# Interface edits in a minibinder against an ArsR family transcriptional regulator

The binder covers a largely helical face of an ArsR family transcriptional regulator, together with adjoining strands and a loop. This surface combines a hydrophobic patch with several lysines and arginines.

Target sequence: MGEYQLDSVLSAVADPTRRAILDRLRVSDARVTELAREFPISLNSTSKHIKVLERAQLVHRHVRGRDHVLSLRAEALGDAVAWMTQYREFWEQRLAALEAFVLAGDPEAGDPEAGDGRADDAAPPSSPDDAPKGAAR

Starting binder, 71 residues: GPNIPFVPYEDLSEETKENTEDIPEYFNLDEAREFLRELEAQPHPDPDMYNTLRHAIERLEAEEAAEAAAQ

The two are predicted to dock like this:
């Protein structure tokens, strides 16, 4: 994802209503009317929120019979998740080094007796298991 | 129902014009009519929302009429 697409996704999810819409779409596809009634927002606000989510490619809108239906497109979150995961790994590495320093009781560099592997103990980025696929539920 | 002035499309604000164009992209005619009925049942309906729905419904009605004539 380019810098523009990352900015678009981050801007789209910065809003709590748009996050709630995405959370709702993790459960199942929804008609736009269902979203308009489930959230305390006007029809005009609903349309504007959906337009922002569409531009960020986080939702897909299609017509099913006479209904406008939204589906979640969680793959658009991929680069944003990867970017955030790098910061989590950064913090985990620093916390592991601090822990090793504290346990060794030695202020000299982060080569503690108990924690040889803990600076490298950073978990991989979080699993895509949290990705919204949820319509099947 | 409420006595809200119907503003001609050309006299709408640019934001309201945009809203009248957006509604048909997200709602069908039956849904828009239902929302209008609900709005008209309120004690103080928002005139901007009223005019948005009235104009959007006209667009949706014209689209259905054109579709029917093409058959």
């Amino acid at each position: 994802m380019g810098e523009y697409q990352l900015d678009s996704v981050l801007s789209a999810v910065a809003d709590p209503t748009r996050r709630a819409i995405l959370d709702r779409l993790r459960v199942s596809d929804a008609r736009v009317t269902e979203l308009a009634r489930e959230f305390p927002i006007s029809l005009n606000s609903t349309s504007k929120h959906i337009k922002v989510l569409e531009r960020a490619q986080l939702v897909h809108r299609h017509v099913r019979g006479r209904d406008h239906v939204l589906s979640l497109r969680a793959e658009a979150l991929g680069d944003a998740v990867a970017w955030m995961t790098q910061y989590r790994e950064f913090w985990e590495q620093r916390l592991a080094a601090l822990e090793a320093f504290v346990l060794a009781g030695d202020p000299e560099a982060g080569d503690p007796e108990a924690g040889d592997g803990r600076a490298d103990d950073a978990a991989p980025p979080s699993s895509p298991d949290d990705a919204p696929k949820g319509a099947a539920r | 129902g409420p006595n809200i002035p119907f503003v001609p499309y050309e006299d709408l604000s640019e934001e309201t014009k945009e809203n009248t164009e957006d509604i048909p992209e997200y709602f069908n005619l039956d849904e828009a009519r239902e929302f209008l009925r609900e709005l008209e049942a309120q004690p103080h309906p928002d005139p901007d929302m009223y005019n948005t729905l009235r104009h959007a419904i006209e667009r949706l009605e014209a689209e259905e009429a054109a579709e029917a004539a093409a058959q």

All structures and binding changes are computed rather than measured, and reflect how a predictive model rates each variant's interface. Each variant is made from, and compared with, the best design so far, called the incumbent. Residues belong to the binder unless identified as the target's.

## 1. I23L

I23L, placed in the starting design, leaves predicted binding about where it was. In helix 1, I23 rests against target L43, whereas leucine only grazes target N44 and S47. The similar size and hydrophobicity of the two side chains may explain the tolerance. The edit is not kept.

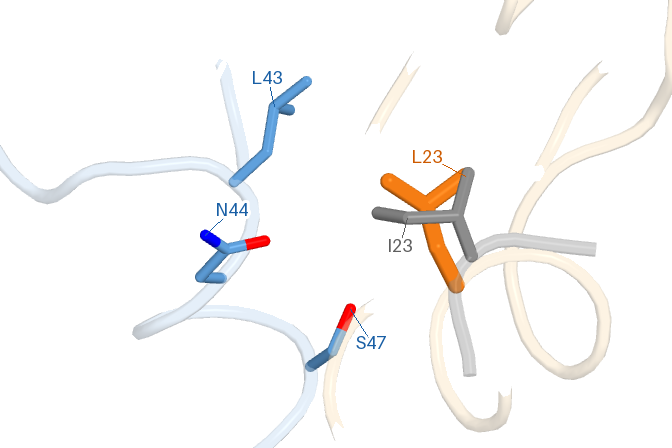
I23L beside target L43, N44 and S47, with the old side chain gray, the new one orange and target residues blue. Throughout, dashed lines are the polar contacts of just the one model drawn; only those that persist from model to model count as bonds in the text.

## 2. Y26I, F35T

With Y26I and F35T in place, predicted binding falls sharply. Y26 in helix 1 lies against target V32, S47, I50 and R61 and hydrogen-bonds to target E54, while F35 in helix 2 covers target T33, R37 and L43. The variant cannot be placed reliably on the target. Lost aromatic surface is a plausible cause, though neither edit is isolated.

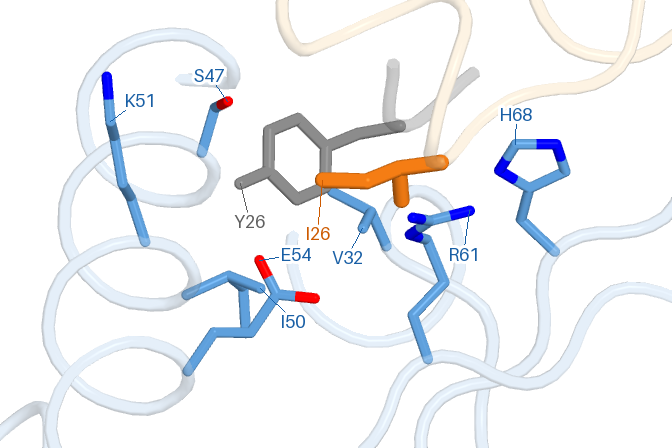
Y26I among target V32, S47, I50, E54 and R61.

## 3. E25Q, E34Y

With E25Q and E34Y, the binder is predicted to hold the target less firmly. Q25 in helix 1 preserves the backbone hydrogen bonds to target R61 and H68. In helix 2, Y34 replaces a salt bridge to target R37 with hydrogen bonding and packing, and E38 also loses its bridge to that arginine. Weaker charge pairing here may outweigh a new bridge from E18 to target K51.

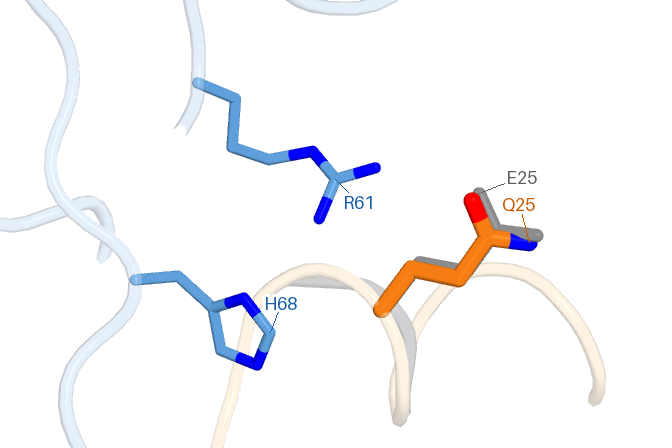
E25Q beside target R61 and H68.

## 4. N19Q, F27Y, F35R, M49D

In the variant carrying N19Q, F27Y, F35R and M49D, modelled recognition is far poorer than in the incumbent, and no dependable binding geometry emerges. Originally, N19 hydrogen-bonds to target K48, and loop residue F27 contacts target V32, T33, A36 and L43. F35 and helix 3 residue M49 also meet target L43, so charges at these two positions probably disrupt a hydrophobic cluster.

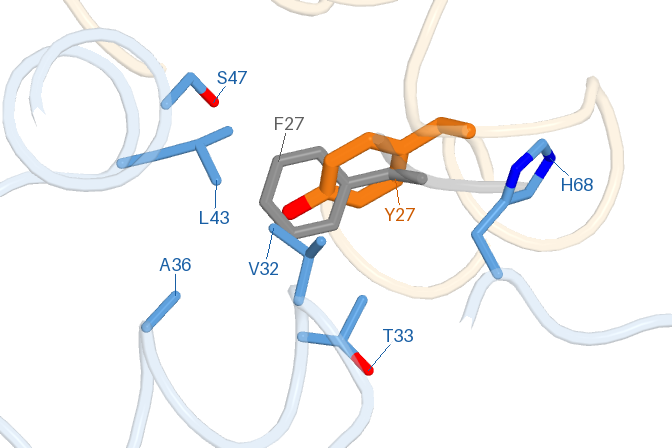
F27Y near target V32, T33, A36 and L43.

## 5. E25H, E31T, E34K, F35W

Following E25H, E31T, E34K and F35W, the complex is predicted to be much less stable, and its arrangement is uncertain. The edits remove the acids that pair with target R31 and R37, from positions 31 and 34 respectively. K34 may repel target R37, and tryptophan may crowd the F35 site, but the effects cannot be separated.

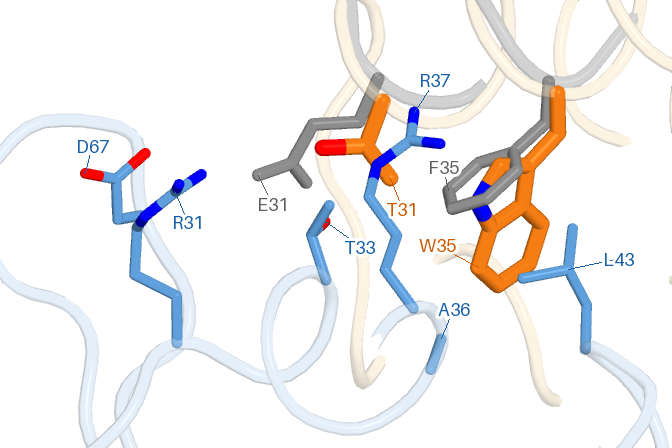
F35W and E31T, overlaid on the earlier design's pose, near target R31, T33, R37 and L43.

## 6. E25K, Y26L, D30P, E38L

The calculations indicate that E25K, Y26L, D30P and E38L strongly disfavor complex formation. The Y26 ring and hydroxyl are lost, as are the acids through which D30 pairs with target R66 and E38 with target R37. Poorer packing and a less negative surface could both contribute, although the new contacts are unresolved.

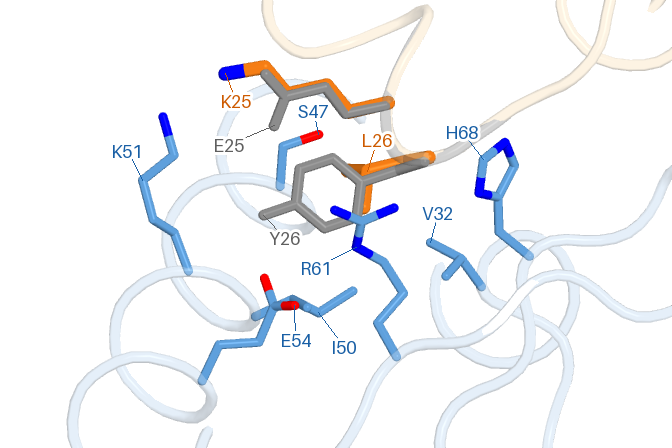
Y26L and E25K, overlaid on the earlier design's pose, near target I50, E54, R61 and H68.

## 7. N19E

N19E, placed in the incumbent, shifts predicted binding unfavorably. In helix 1, N19 touches target N44 and hydrogen-bonds to target K48. Glutamate keeps the packing, hydrogen-bonds to target N44 and forms a salt bridge with target K48. These seemingly favorable contacts do not explain the decline.

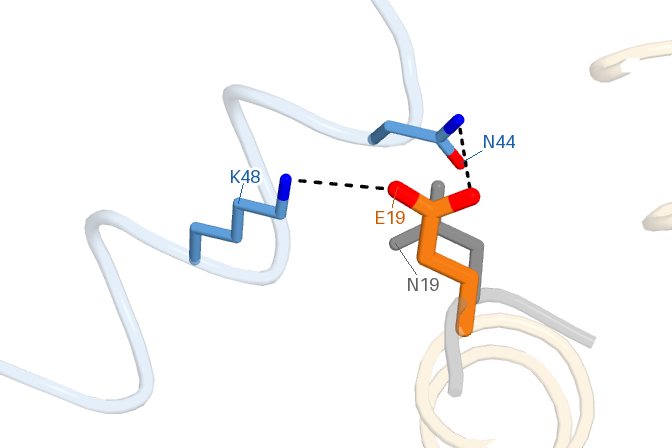
N19E beside target N44 and K48.

## 8. P24A

With P24A in place, predicted binding rises, and this variant becomes the incumbent. P24 only brushes target H68, and alanine has no persistent target contact. Nearby, however, E18 gains a salt bridge to target K51, D22 gains one to target K48, and E25 settles against target R61. Alanine restores the backbone NH that proline lacks, which may let helix 1 present these residues better.

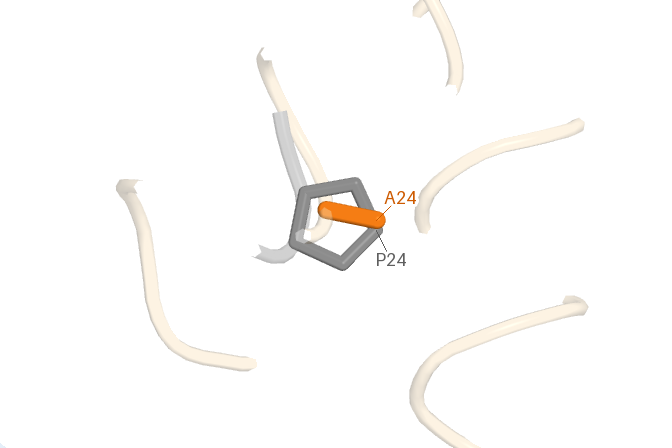
P24A, with no target residue close enough to be drawn.

## 9. E31D, H55N

With E31D and H55N, the binder is expected to hold the target more firmly, and both edits are carried forward. The shorter D31 in helix 2 loses the salt bridge to target R31, keeps hydrogen bonding and packing with target T33, and remains near the like-charged target D67. Position 55 in helix 3 makes no lasting target contact in either form. The contacts leave the gain unexplained.

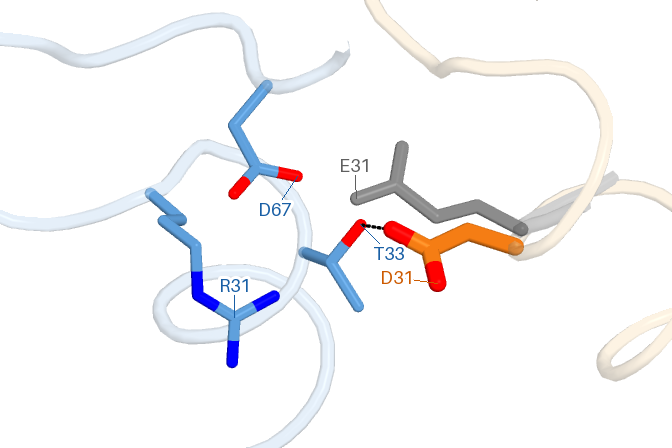
E31D beside target R31, T33 and D67.

## 10. E14D, I23L, A32L, P43E

In the variant combining E14D, I23L, A32L and P43E, predicted recognition improves over the incumbent, and all four edits are retained. Here L23 rests on target L43 as isoleucine did, while the other positions lack steady target contacts before and after. Because I23L alone was neutral earlier, an indirect effect on the binder's fold or charge is plausible, but no single edit can be credited.

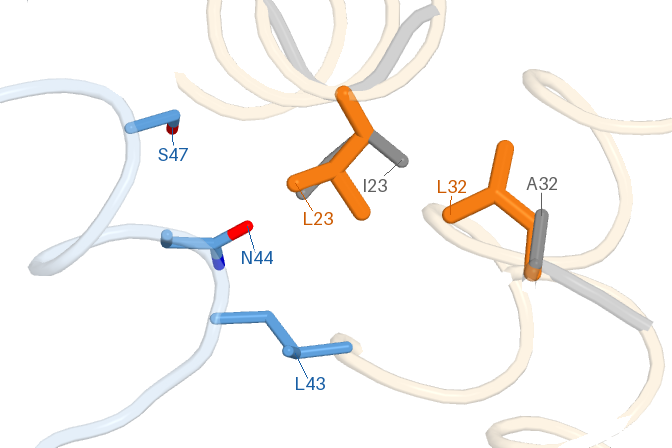
I23L and A32L, with target L43, N44 and S47.

## 11. L23Y, F35M

Following L23Y and F35M, the modelled complex is far less stable and has no well-defined orientation. Both original side chains contact target L43. A bulkier residue at 23 and a flexible chain replacing the ring at 35 may fit this leucine poorly.

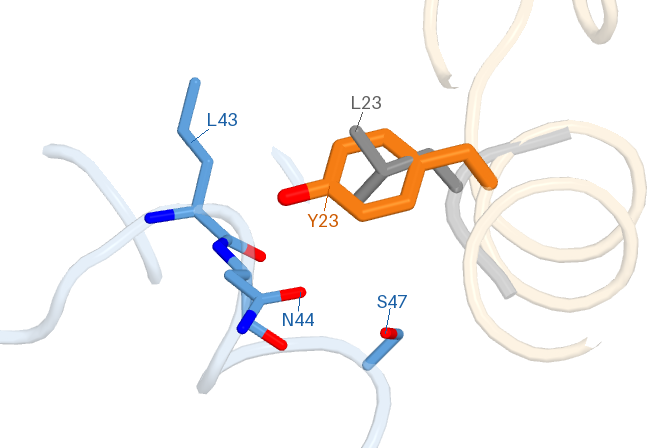
L23Y near target L43, N44 and S47.

## 12. D22H, Y26N, F27L, E34Q

By calculation, D22H, Y26N, F27L and E34Q greatly disfavor association, leaving the binder's placement unclear. The edits remove the adjacent rings spanning target V32, A36, L43 and I50, along with acids paired to target K48, K51 and R37. Both shape and charge complementarity probably suffer.

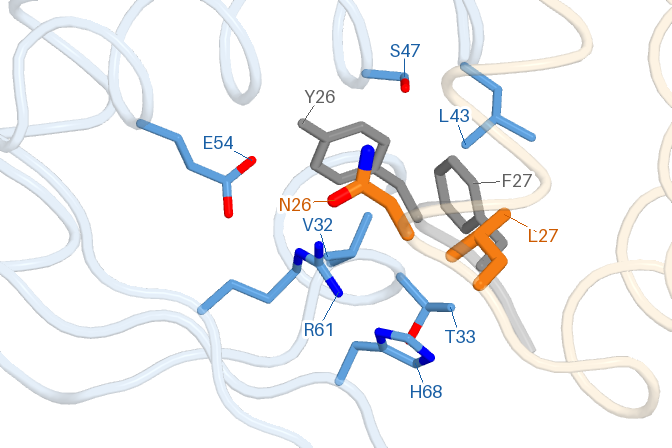
Y26N and F27L near target V32, T33, L43, E54 and R61.

## 13. Y26E, M49G

Introducing Y26E and M49G into the incumbent shifts predicted binding steeply downward. E26 forms salt bridges with target K51 and R61 and hydrogen-bonds to target S47, but loses tyrosine's contacts with target I50 and E54. Glycine gives up the contact of M49 with target L43. Elsewhere, E63 gains a bridge to target R66, while D22 loses its bridge to target K48 and E25 its polar contacts with target R61. New ion pairs apparently fail to compensate for these losses.

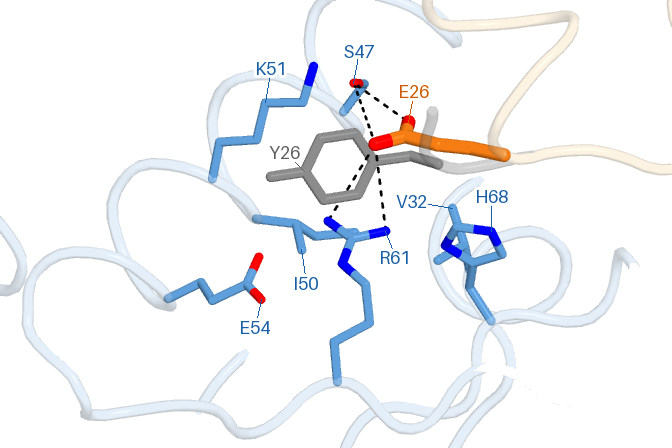
Y26E among target S47, I50, K51, E54 and R61.

## 14. E18K, N19Q, E25R, D30Y

With E18K, N19Q, E25R and D30Y in place, computed binding falls. K18 loses the salt bridges to target K48 and K51, Q19 hydrogen-bonds to target N44 instead of target K48, and D22 also releases target K48. R25 pairs with target E54 but lies against the positive target R61, and Y30 trades a salt bridge with target R66 for packing. Reduced charge complementarity is the likely cost.

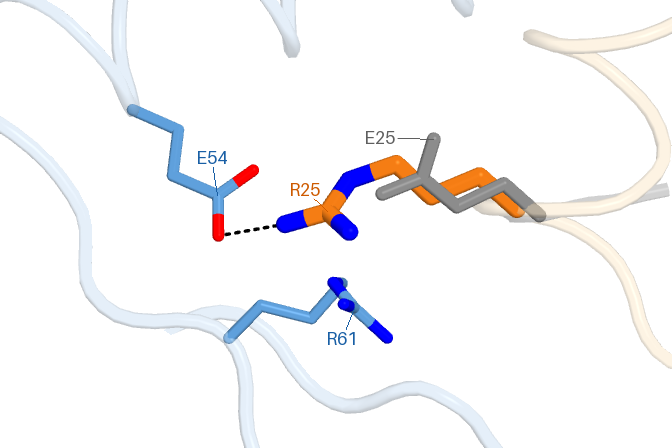
E25R beside target E54 and R61.

## 15. L23H, E38A, D48S, M49L

With L23H, E38A, D48S and M49L, the binder is predicted to hold the target far less firmly, and no trustworthy arrangement is found. In the incumbent, L23 and M49 contact target L43, E38 pairs with target R37, and D48 has no stable target partner. Disturbed packing around target L43 and the missing salt bridge may both matter.

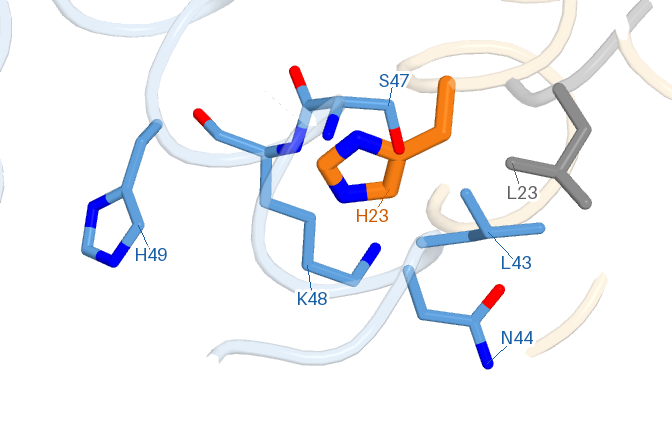
L23H, overlaid on the earlier design's pose, near target L43, N44 and S47.

## 16. N19D, D22Y

In the N19D and D22Y variant, predicted recognition is much poorer than in the incumbent. D19 gains a salt bridge with target K48 and a hydrogen bond to target N44. Y22 lies along target K48 and K51 but cannot balance their charges as aspartate did. That loss may be responsible, although the N19E result suggests that an acid at 19 could also contribute.

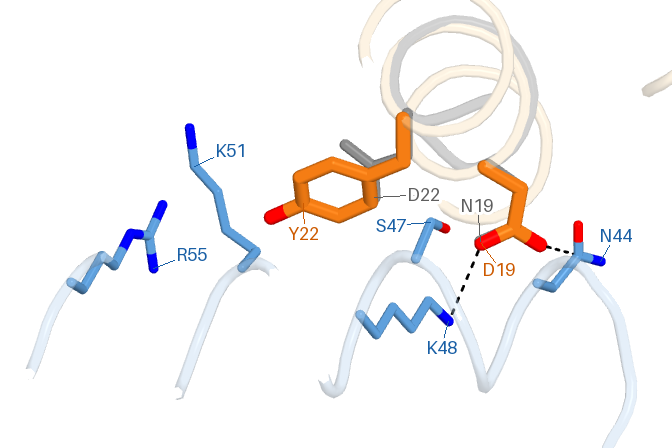
D22Y and N19D near target N44, K48 and K51.

## 17. E18I, L23H, L29Q, E38Q

Following E18I, L23H, L29Q and E38Q, the complex is expected to be far less stable. I18 forfeits the salt bridges to target K48 and K51, Q38 the bridge to target R37, and Q29 a glancing contact with target R66. H23 still meets target L43 and adds a hydrogen bond to target N44, but F35 loses contact with target T33 and R37. Lost charge pairing and looser helix 2 packing plausibly act together.

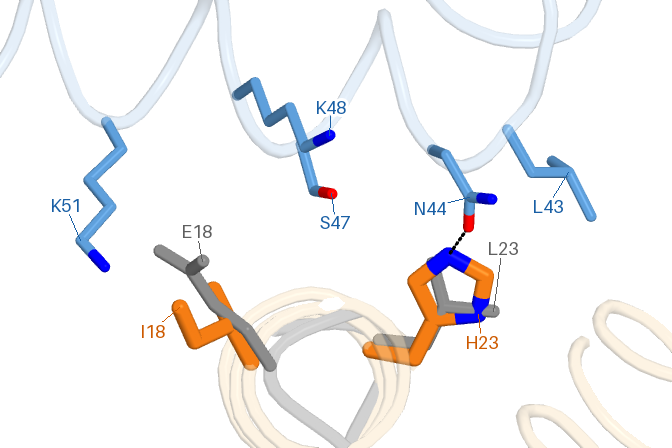
L23H and E18I near target L43, N44, K48 and K51.

## The best design and what the predictions favor

Variant 10 is the best overall, with predicted binding far better than that of the starting design. It carries E14D, I23L, P24A, E31D, A32L, P43E and H55N.

Final binder sequence: GPNIPFVPYEDLSDETKENTEDLAEYFNLDDLREFLRELEAQEHPDPDMYNTLRNAIERLEAEEAAEAAAQ

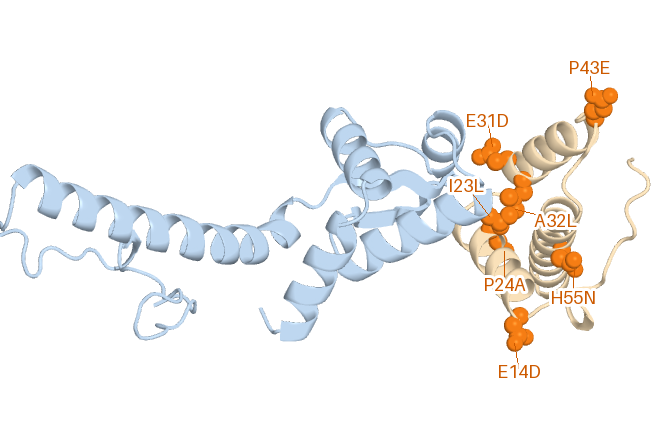
The final complex, with the target pale blue, the binder pale orange and side chains that differ from the start as orange spheres.

The predictions favor an aromatic center: Y26 against target I50 and hydrogen-bonded to target E54, with F27 and F35 over target T33 and L43. Leucine or isoleucine at 23 and methionine at 49 complete the packing around target L43. Every variant that replaces one of these aromatics fares far worse, though always with more than one edit.

Around this center, the predictions favor acids facing basic residues: E18 and D22 toward target K48 and K51, E25 toward target R61, D30 and E64 toward target R66, and E34 and E38 toward target R37. N28 and D31 add hydrogen bonds to target D67 and T33, respectively. Alanine is preferred to proline at 24, and asparagine to glutamate at 19, so an extra salt bridge is no guarantee of better predicted binding. The changes to avoid are removing the aromatic rings, placing charged or polar side chains around target L43, and neutralizing or reversing the surrounding acids.